A phenylalanine projects from a helix of the target, and the starting minibinder gathers aromatic and aliphatic side chains around its ring. The target is a molluscan UspA domain-containing protein, possibly just one domain of it. Every structure here is modelled, and every effect on binding is an estimate that no experiment has checked.

Target sequence: MANTSPASVIAPSTRTVIIGVDDSCFSEYAFNFYLTHVRKTGDNIVLVHVPEFHGVIQAPAMLTDPGVVHELVKEEEIRTRQLVHKYSEKMKQFGLGGKMKQMTGKVGESIIETSRAEHADLIIVGTRGMSKVRRTFLGSVSDYLVHHANVPVLVCRHKEFDAQHDRVHHHHHHR

Starting binder: MKRAVLILLEPDDDDDRYLVAAFYDDEDDDDDGPFTFYLGARNVSLEEFRRIVDEIVEEFNRRRAEQ

The predicted pose of the binder on its target:
Amino acid sequence: MANTSPASVIAPSTRTVIIGVDDSCFSEYAFNFYLTHVRKTGDNIVLVHVPEFHGVIQAPAMLTDPGVVHELVKEEEIRTRQLVHKYSEKMKQFGLGGKMKQMTGKVGESIIETSRAEHADLIIVGTRGMSKVRRTFLGSVSDYLVHHANVPVLVCRHKEFDAQHDRVHHHHHHR
Amino acid sequence: MKRAVLILLEPDDDDDRYLVAAFYDDEDDDDDGPFTFYLGARNVSLEEFRRIVDEIVEEFNRRRAEQ
Repeated sequence: MANTSPASVIAPSTRTVIIGVDDSCFSEYAFNFYLTHVRKTGDNIVLVHVPEFHGVIQAPAMLTDPGVVHELVKEEEIRTRQLVHKYSEKMKQFGLGGKMKQMTGKVGESIIETSRAEHADLIIVGTRGMSKVRRTFLGSVSDYLVHHANVPVLVCRHKEFDAQHDRVHHHHHHR
Repeated sequence: MKRAVLILLEPDDDDDRYLVAAFYDDEDDDDDGPFTFYLGARNVSLEEFRRIVDEIVEEFNRRRAEQ
């Protein structure tokens, strides 16, 4: 009599975790928090980076000056290369399995697209990039993810990085 | 079950305590589910936080697998 016990029904221990990264302290904090406090052995990690060409996005008139456009693209290429090197070292140092993907377009949409394509179990992001510190939103990316992701989203927030602190605590304050 | 659970983490500099907030599923057919009544924030230790994250991910995947 075969004993095909329910042991084979145990949920898989492997998770696919999307982590949004850029060159900011916010995303670095989120990555390190995952590594130290969230990680489970065997996790498959997909780092998602969406390069931003700030000058090109904001100033269409700059597109008539090829020298300025060239420098903006060059600067972003350097930042991206440094970012890839940094996280490749971290992944190797800590024995992390996975890959890093560069996406184009809006950050939130790119993370959702990757999450669906990779069948993610968890999305991790910081509150916002350092280059967007002056925009005091509680992570427009995290707001987008909450409304559009169909997997859990972990938003890692560090008080020292939020000098214009919004209270996102759900205390029993009825405002 | 289409709504993602948001866990908002705010580190406490001196006490190693974390503020956890989770949003409930707005398609609440499962009255006794672990996310159904999570409308609040509370301070938790890092160890407790890890358990909460693991439980949320496992529960979400379990419900997704039922579809």

That phenylalanine is Phe33, met by the binder's Tyr18, Leu46 and Phe49. Nearby runs a target strand from Val153 to His158, preceded by a loop containing Pro152. The binder's helix lies across this largely nonpolar surface and reaches the target's charged Arg15 and Asp121. Each variant is made from, and compared with, the current lead, which at first is the starting binder.

## Variant 1: positions 6, 19 and 23

Mutating binder leucine 6 to isoleucine, leucine 19 to proline and phenylalanine 23 to tyrosine gives a predicted gain. Leu6, in the binder's first strand, only grazes target Val153 and Val155, whereas Ile6 forms backbone hydrogen bonds with both and packs against Leu154. Binder Glu10 also gains a hydrogen bond to target His158.

Beta-branched residues favor extended backbones, so isoleucine may help the strands pair. Positions 19 and 23 make no steady target contact before or after, but their share cannot be separated. All three mutations enter the current lead.

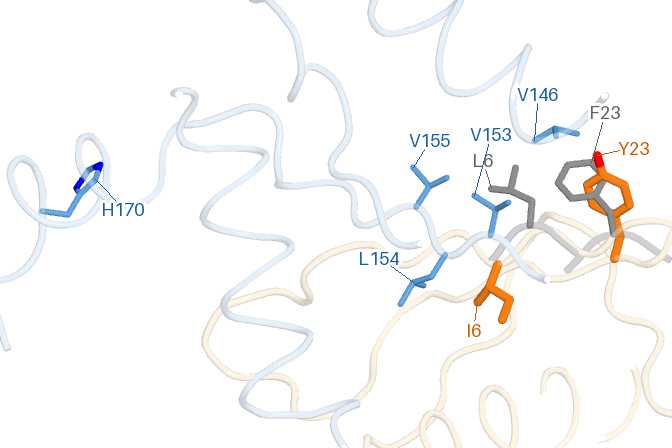
Leucine 6 to isoleucine and phenylalanine 23 to tyrosine, with old side chains gray, new ones orange, and target residues including Val153, Leu154 and Val155 blue. The close-ups each come from a single predicted structure, whose polar contacts are dashed; the text counts only contacts that most of the models share.

## Variant 2: positions 6 and 60

Isoleucine 6 to phenylalanine, with phenylalanine 60 to isoleucine, brings a large predicted loss. The complex cannot be modelled reliably, so the new contacts are unknown. In the lead, Ile6 pairs with the target strand, and Phe60, on the binder's helix, covers target Asn150, Val151 and Pro152. A ring may crowd the first site, while isoleucine may cover too little of the second.

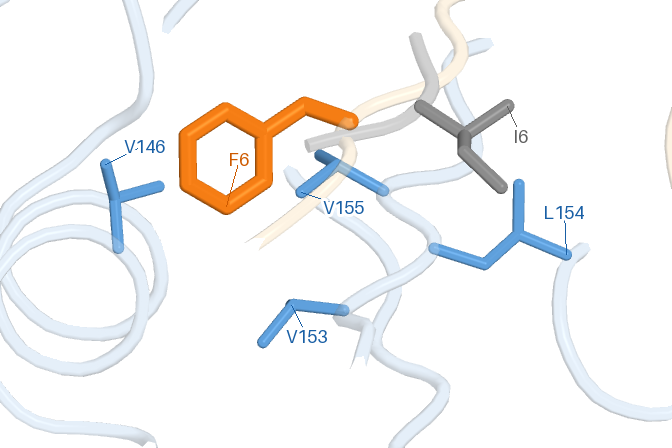
Isoleucine 6 to phenylalanine, with target Val146, Val153, Leu154 and Val155.

## Variant 3: positions 8 and 10

With leucine 8 to phenylalanine and glutamate 10 to arginine, the modelled interaction gets weaker, and the binder's placement becomes uncertain. The lead's Leu8 touches target Phe33 and makes backbone hydrogen bonds to Val155 and Arg157. Its loop residue Glu10 lies against target Arg157, His158 and Lys159. Arginine could be repelled by that basic stretch, or the added ring could crowd Phe33.

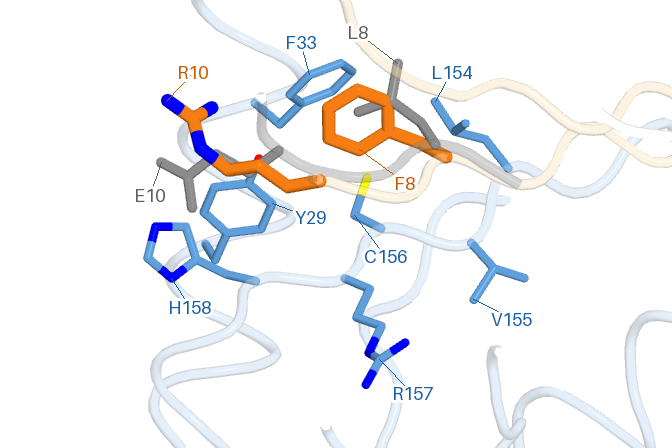
Leucine 8 to phenylalanine and glutamate 10 to arginine, near target Phe33, Arg157 and His158.

## Variant 4: positions 6 and 13

A large predicted loss follows isoleucine 6 to glutamine and aspartate 13 to glutamine. No dependable arrangement emerges. Binder Asp13 is a loop residue without lasting target contacts, so suspicion falls on position 6, where a polar amide would be a poor partner for the target's nonpolar Leu154.

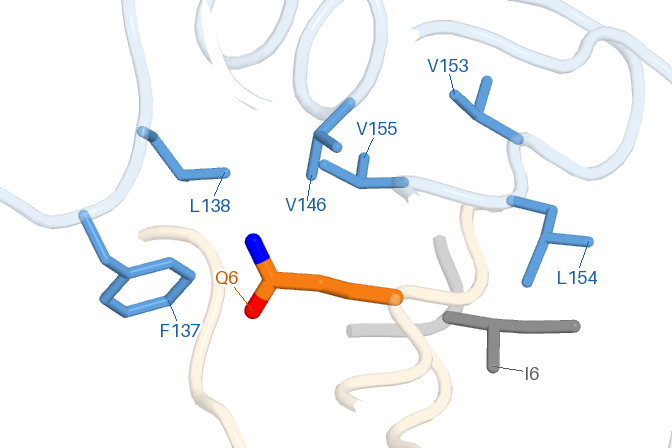
Isoleucine 6 to glutamine, with target Val153, Leu154 and Val155.

## Variant 5: positions 6 and 7

Changing isoleucine 6 to leucine and isoleucine 7 to glutamine makes the modelled interaction much weaker. Its geometry is unresolved. Binder Ile7 only brushes target Val155 in the lead, but the mutations remove consecutive beta-branched residues from the pairing strand, which may make it less willing to stay extended.

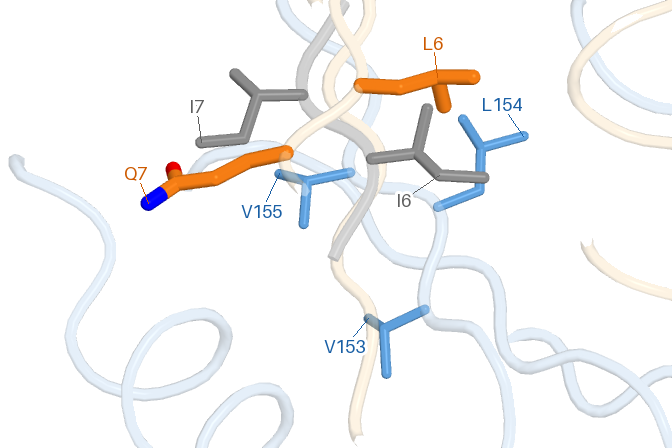
Isoleucine 6 to leucine and isoleucine 7 to glutamine, beside target Val153, Leu154 and Val155.

## Variant 6: positions 6 and 46

Isoleucine 6 to valine and leucine 46 to serine leave the predicted binding about the same. The binder shifts, however. Val6 scarcely reaches target Val153, and the backbone bonds at position 6 disappear, as does the one between binder Leu8 and target Arg157.

On the binder's helix, Ser46 gives up leucine's contact with target Phe33 but hydrogen-bonds to His37 and the Thr36 backbone, while Phe49 and Arg50 now pack against target Val38. Helix contacts seem to compensate for strand contacts. Neither mutation is kept.

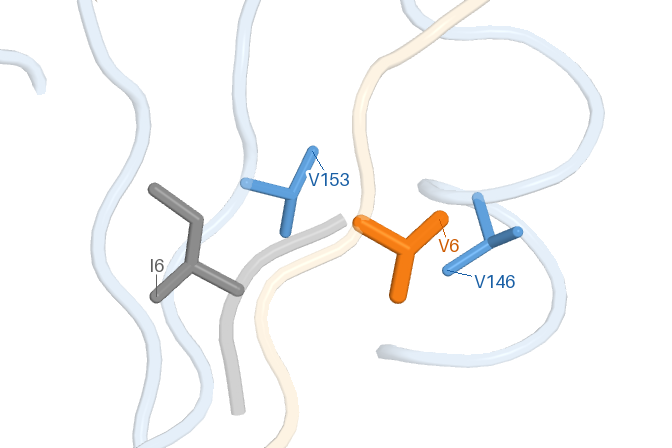
Isoleucine 6 to valine near target Val146 and Val153, with the old binder superimposed on the new pose.

## Variant 7: positions 12 and 46

The pairing of aspartate 12 to asparagine with leucine 46 to phenylalanine yields a predicted loss. The model offers no trustworthy new contacts. Neutral asparagine cannot keep the salt bridge from binder Asp12 to target Lys159, and phenylalanine may fit awkwardly where Leu46 rests against target Phe33 and His37.

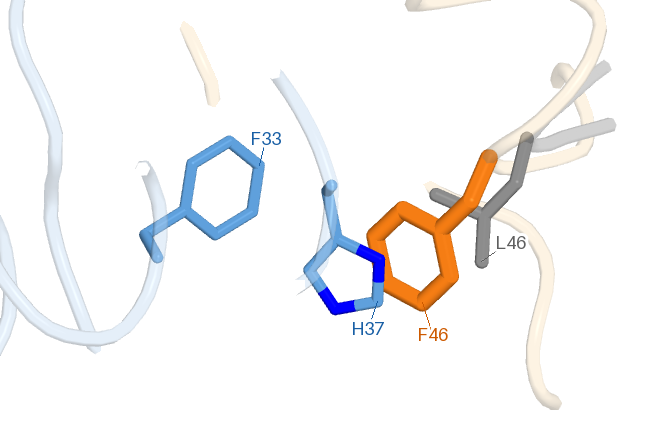
Leucine 46 to phenylalanine, with target Phe33 and His37.

## Variant 8: positions 18, 49 and 56

Tyrosine 18 to threonine, phenylalanine 49 to leucine and isoleucine 56 to tryptophan together weaken the modelled interaction greatly. Where the binder would sit is unclear. The first two mutations strip aromatic rings from around target Phe33, and Phe49 also serves Leu154. The third puts a bulky indole where isoleucine meets target Pro152. Lost packing and crowding are both plausible.

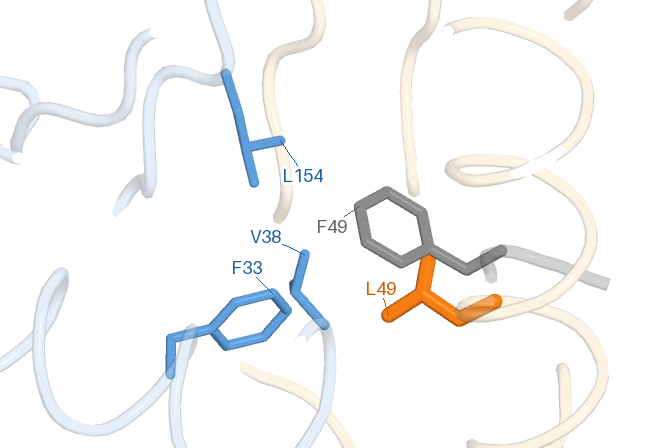
Phenylalanine 49 to leucine, with target Phe33, Val38 and Leu154.

## Variant 9: positions 6 and 8

For isoleucine 6 to leucine plus leucine 8 to serine, the result is a large predicted loss. No binding mode is well supported. Both residues hydrogen-bond to the target strand through their backbones in the lead. Serine could in principle keep those bonds, but it lacks the nonpolar surface that Leu8 offers target Phe33, and leucine at position 6 may loosen the pairing further.

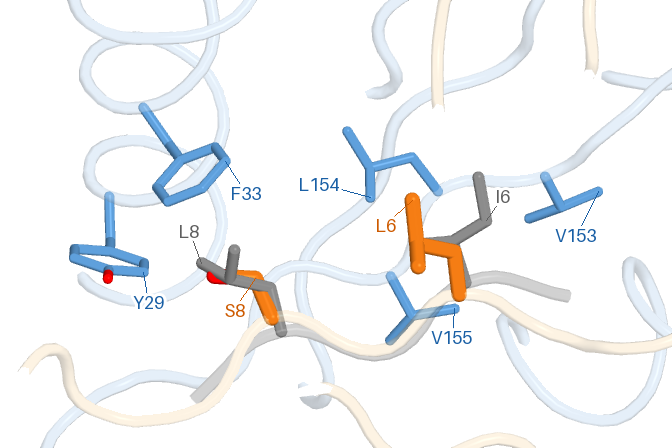
Leucine 8 to serine and isoleucine 6 to leucine, near target Phe33, Val153, Leu154 and Val155.

## Variant 10: positions 3 and 60

The modelled interaction weakens when arginine 3 to threonine accompanies phenylalanine 60 to isoleucine. The predicted complex is too uncertain to read. The lead's Arg3 reaches from a loop to hydrogen-bond with the backbone of target Val146 and lie against His147, probably beyond threonine's reach. As in variant 2, the ring over target Pro152 also goes, and either change could be responsible.

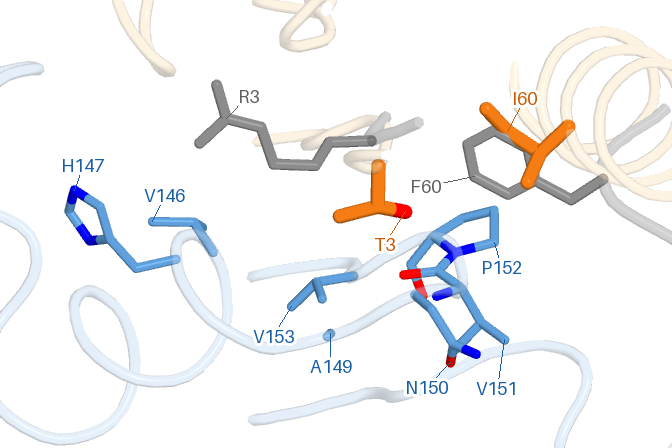
Arginine 3 to threonine and phenylalanine 60 to isoleucine, with target Val146, His147, Asn150, Val151 and Pro152.

## Variant 11: positions 54 and 64

Aspartate 54 to serine and arginine 64 to phenylalanine produce a large predicted loss. The binder finds no convincing position. In the lead's helix, Asp54 forms salt bridges with target Arg15 and Lys40, while Arg64 pairs with Asp121 and hydrogen-bonds to the Ala120 backbone. Both replacements are uncharged, suggesting that charge complementarity helps hold the helix in place.

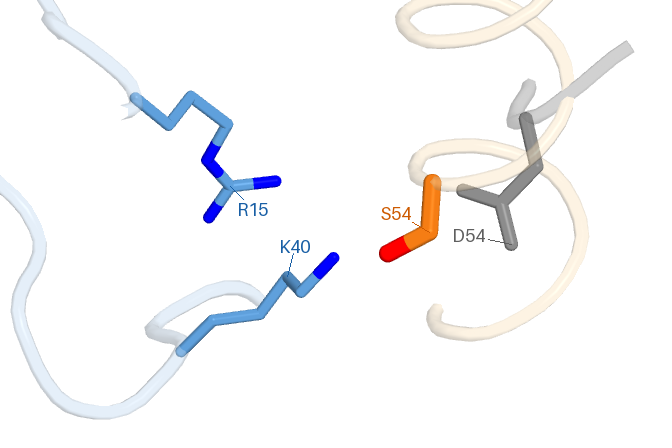
Aspartate 54 to serine, with target Arg15 and Lys40.

## Variant 12: positions 30 and 61

Aspartate 30 to glutamate and asparagine 61 to arginine make the modelled interaction stronger. Binder position 30 stays out of steady contact with the target. On the helix, Asn61's hydrogen bond to target Asp121 becomes a salt bridge from Arg61, which also packs against that residue and bonds to the Thr14 backbone. The longer side chain is the likelier contributor, though it is not tested alone. Both mutations join the current lead.

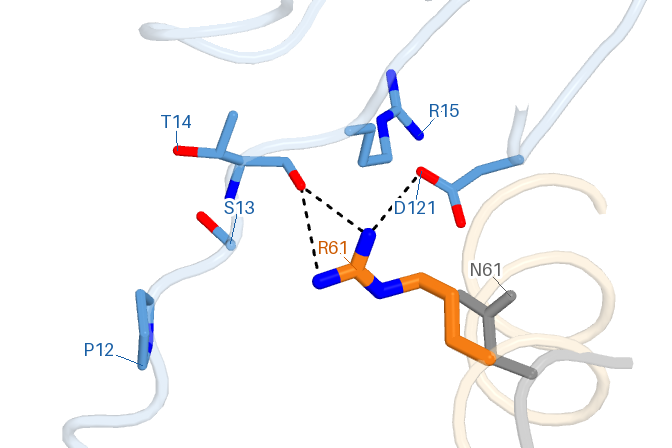
Asparagine 61 to arginine, with target Thr14, Arg15 and Asp121.

## Variant 13: positions 61 and 64

A predicted loss comes with arginine 61 to lysine and arginine 64 to threonine. Lys61 still lies against target Asp121 and hydrogen-bonds to Ser13, but forms no salt bridge. Thr64 makes no lasting contact, abandoning target Ala120 and Asp121. Leaving that carboxylate without a salt bridge or hydrogen bond from either position probably explains the result.

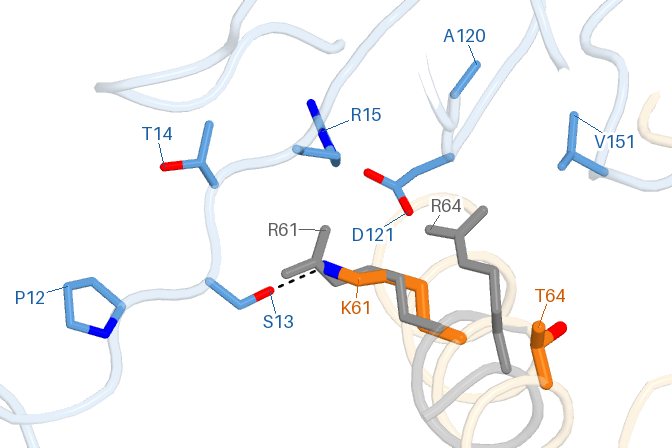
Arginine 61 to lysine and arginine 64 to threonine, near target Ser13, Thr14, Ala120 and Asp121.

## Variant 14: positions 53 and 61

Combining valine 53 to leucine with arginine 61 to glutamine gives a predicted gain. On the binder's helix, Val53 hardly reaches target Val38 and Leu122, whereas the longer Leu53 packs against both. Gln61 trades the salt bridge to target Asp121 for a hydrogen bond, and binder Arg50 loses a bond to the target's Arg39 backbone. Better nonpolar filling appears to outweigh these polar changes. Both mutations are carried forward.

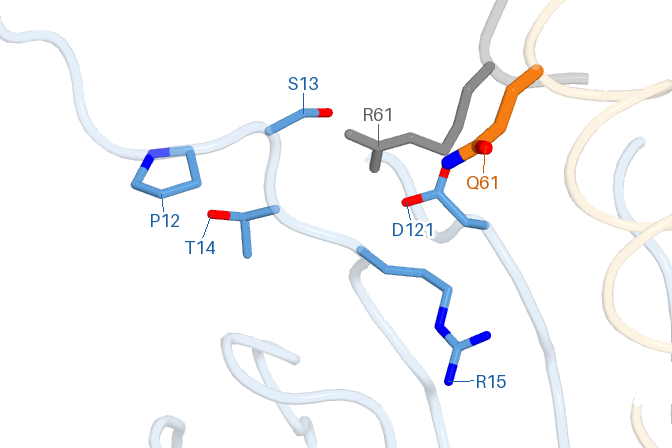
Arginine 61 to glutamine, with target Thr14, Arg15 and Asp121.

## Variant 15: positions 5 and 35

The modelled interaction grows stronger with valine 5 to leucine and phenylalanine 35 to leucine. In the binder's first strand, Val5 touches target Val146, and Leu5 extends that contact to Arg135 and Val153. In a binder loop, Leu35 settles against target Val146, where Phe35 has no steady contact. The leucines seem to cover this patch more fully, and both pass into the current lead.

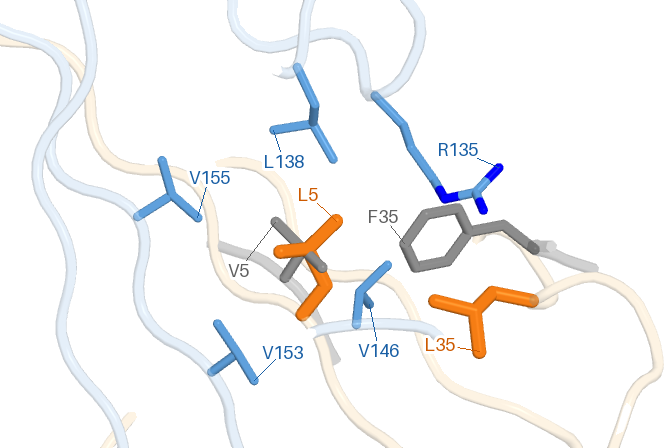
Valine 5 to leucine and phenylalanine 35 to leucine, with target Arg135, Val146 and Val153.

## Variant 16: positions 8 and 60

Leucine 8 to isoleucine, alongside phenylalanine 60 to valine, causes a large predicted loss. Ile8 keeps the backbone bonds and the contact with target Phe33, and adds Cys156. Val60 retains target Pro152 but no longer reaches Asn150 or Val151, and binder Glu10 leaves target Tyr29. New contacts from binder Val57 to Arg15 and Gln61 to Thr14 evidently do not compensate. The smaller side chain at position 60 looks the likelier cause.

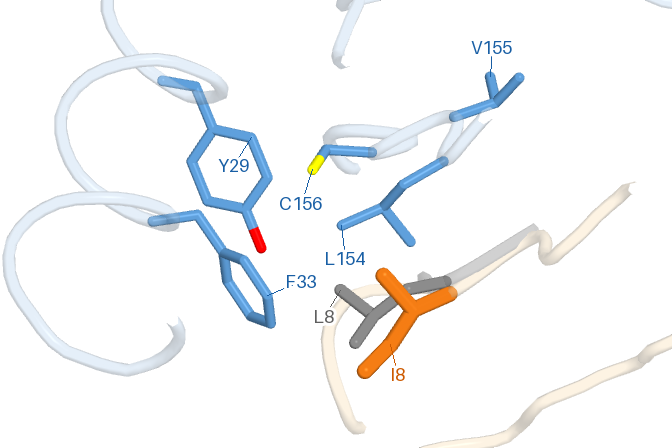
Leucine 8 to isoleucine, with target Tyr29, Phe33, Val155 and Cys156.

## Variant 17: positions 38 and 61

With tyrosine 38 to valine and glutamine 61 to arginine, predicted binding is essentially unchanged. Binder position 38, in the third strand, has no persistent target contact either way. Arg61 restores the salt bridge to target Asp121 and bonds to the backbone from Pro12 to Thr14. Additional polar contacts need not help, perhaps because exposed groups already bond well with water. The current lead stays.

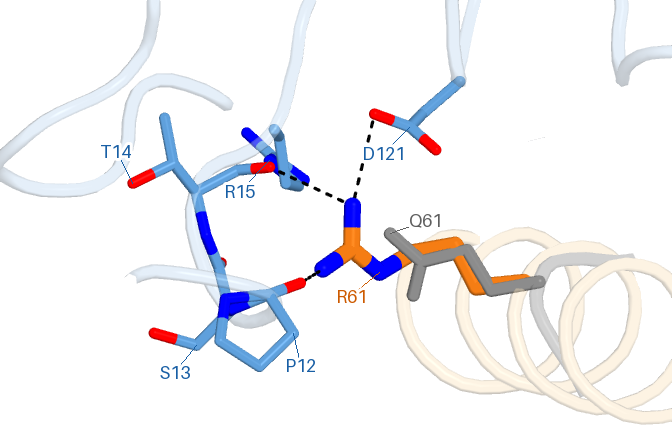
Glutamine 61 to arginine, with target Pro12, Ser13, Thr14 and Asp121.

## Variant 18: positions 8 and 57

Leucine 8 to isoleucine and valine 57 to isoleucine leave the modelled interaction about as strong as before. Ile8 again preserves strand pairing and adds target Cys156, while helix residue Ile57 meets target Leu122 just as valine does. Since Ile8 is tolerated here, the loss in variant 16 more probably comes from replacing Phe60. Neither mutation is adopted.

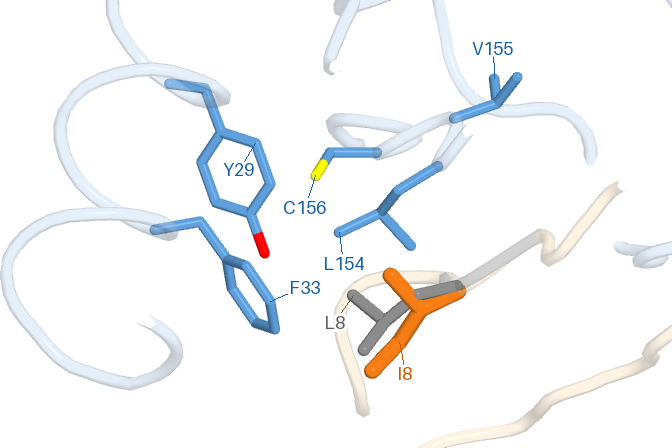
Leucine 8 to isoleucine, beside target Phe33, Leu154, Val155 and Cys156.

## What the target asks of a binder

The best design is variant 15, with a large predicted gain over the start and a confidently modelled interface.

Final binder: MKRALIILLEPDDDDDRYPVAAYYDDEDDEDDGPLTFYLGARNVSLEEFRRILDEIVEEFQRRRAEQ

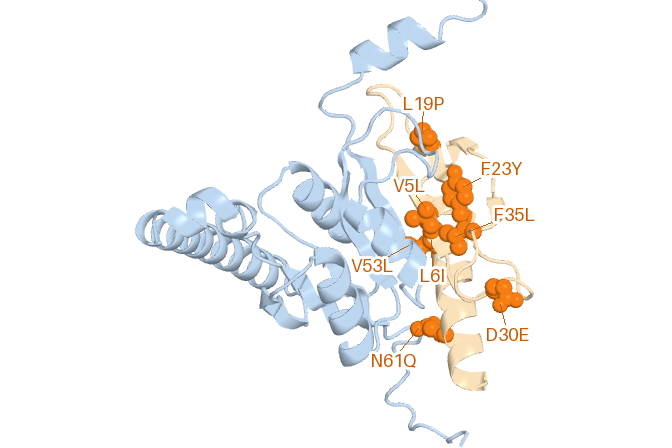
The whole final complex, with the target pale blue, the binder pale orange, and side chains that differ from the start as orange spheres.

The predictions favor a binder strand that pairs backbone to backbone with target Val153, Val155 and Arg157. Its side chains should be aliphatic: leucine at position 5, isoleucine at 6 and 7, and leucine or isoleucine at 8. Binder Leu35 adds cover at target Val146, while the acidic Glu10 and Asp12 suit the basic stretch around target Lys159.

Around target Phe33, the models favor keeping binder Tyr18 and Phe49, with Leu46 in this pose. The helix also does well with leucine at 53 against target Val38 and Leu122, and a broad aromatic ring at 60 over Asn150 to Pro152. Binder Asp54 should face target Arg15 and Lys40, and Arg64 should face Asp121, supported by glutamine or arginine at 61.

The predictions argue against polar or aromatic replacements at positions 6 to 8, a smaller residue at 60, and removal of the flanking charges. Because the mutations come in groups, each of these preferences remains an inference.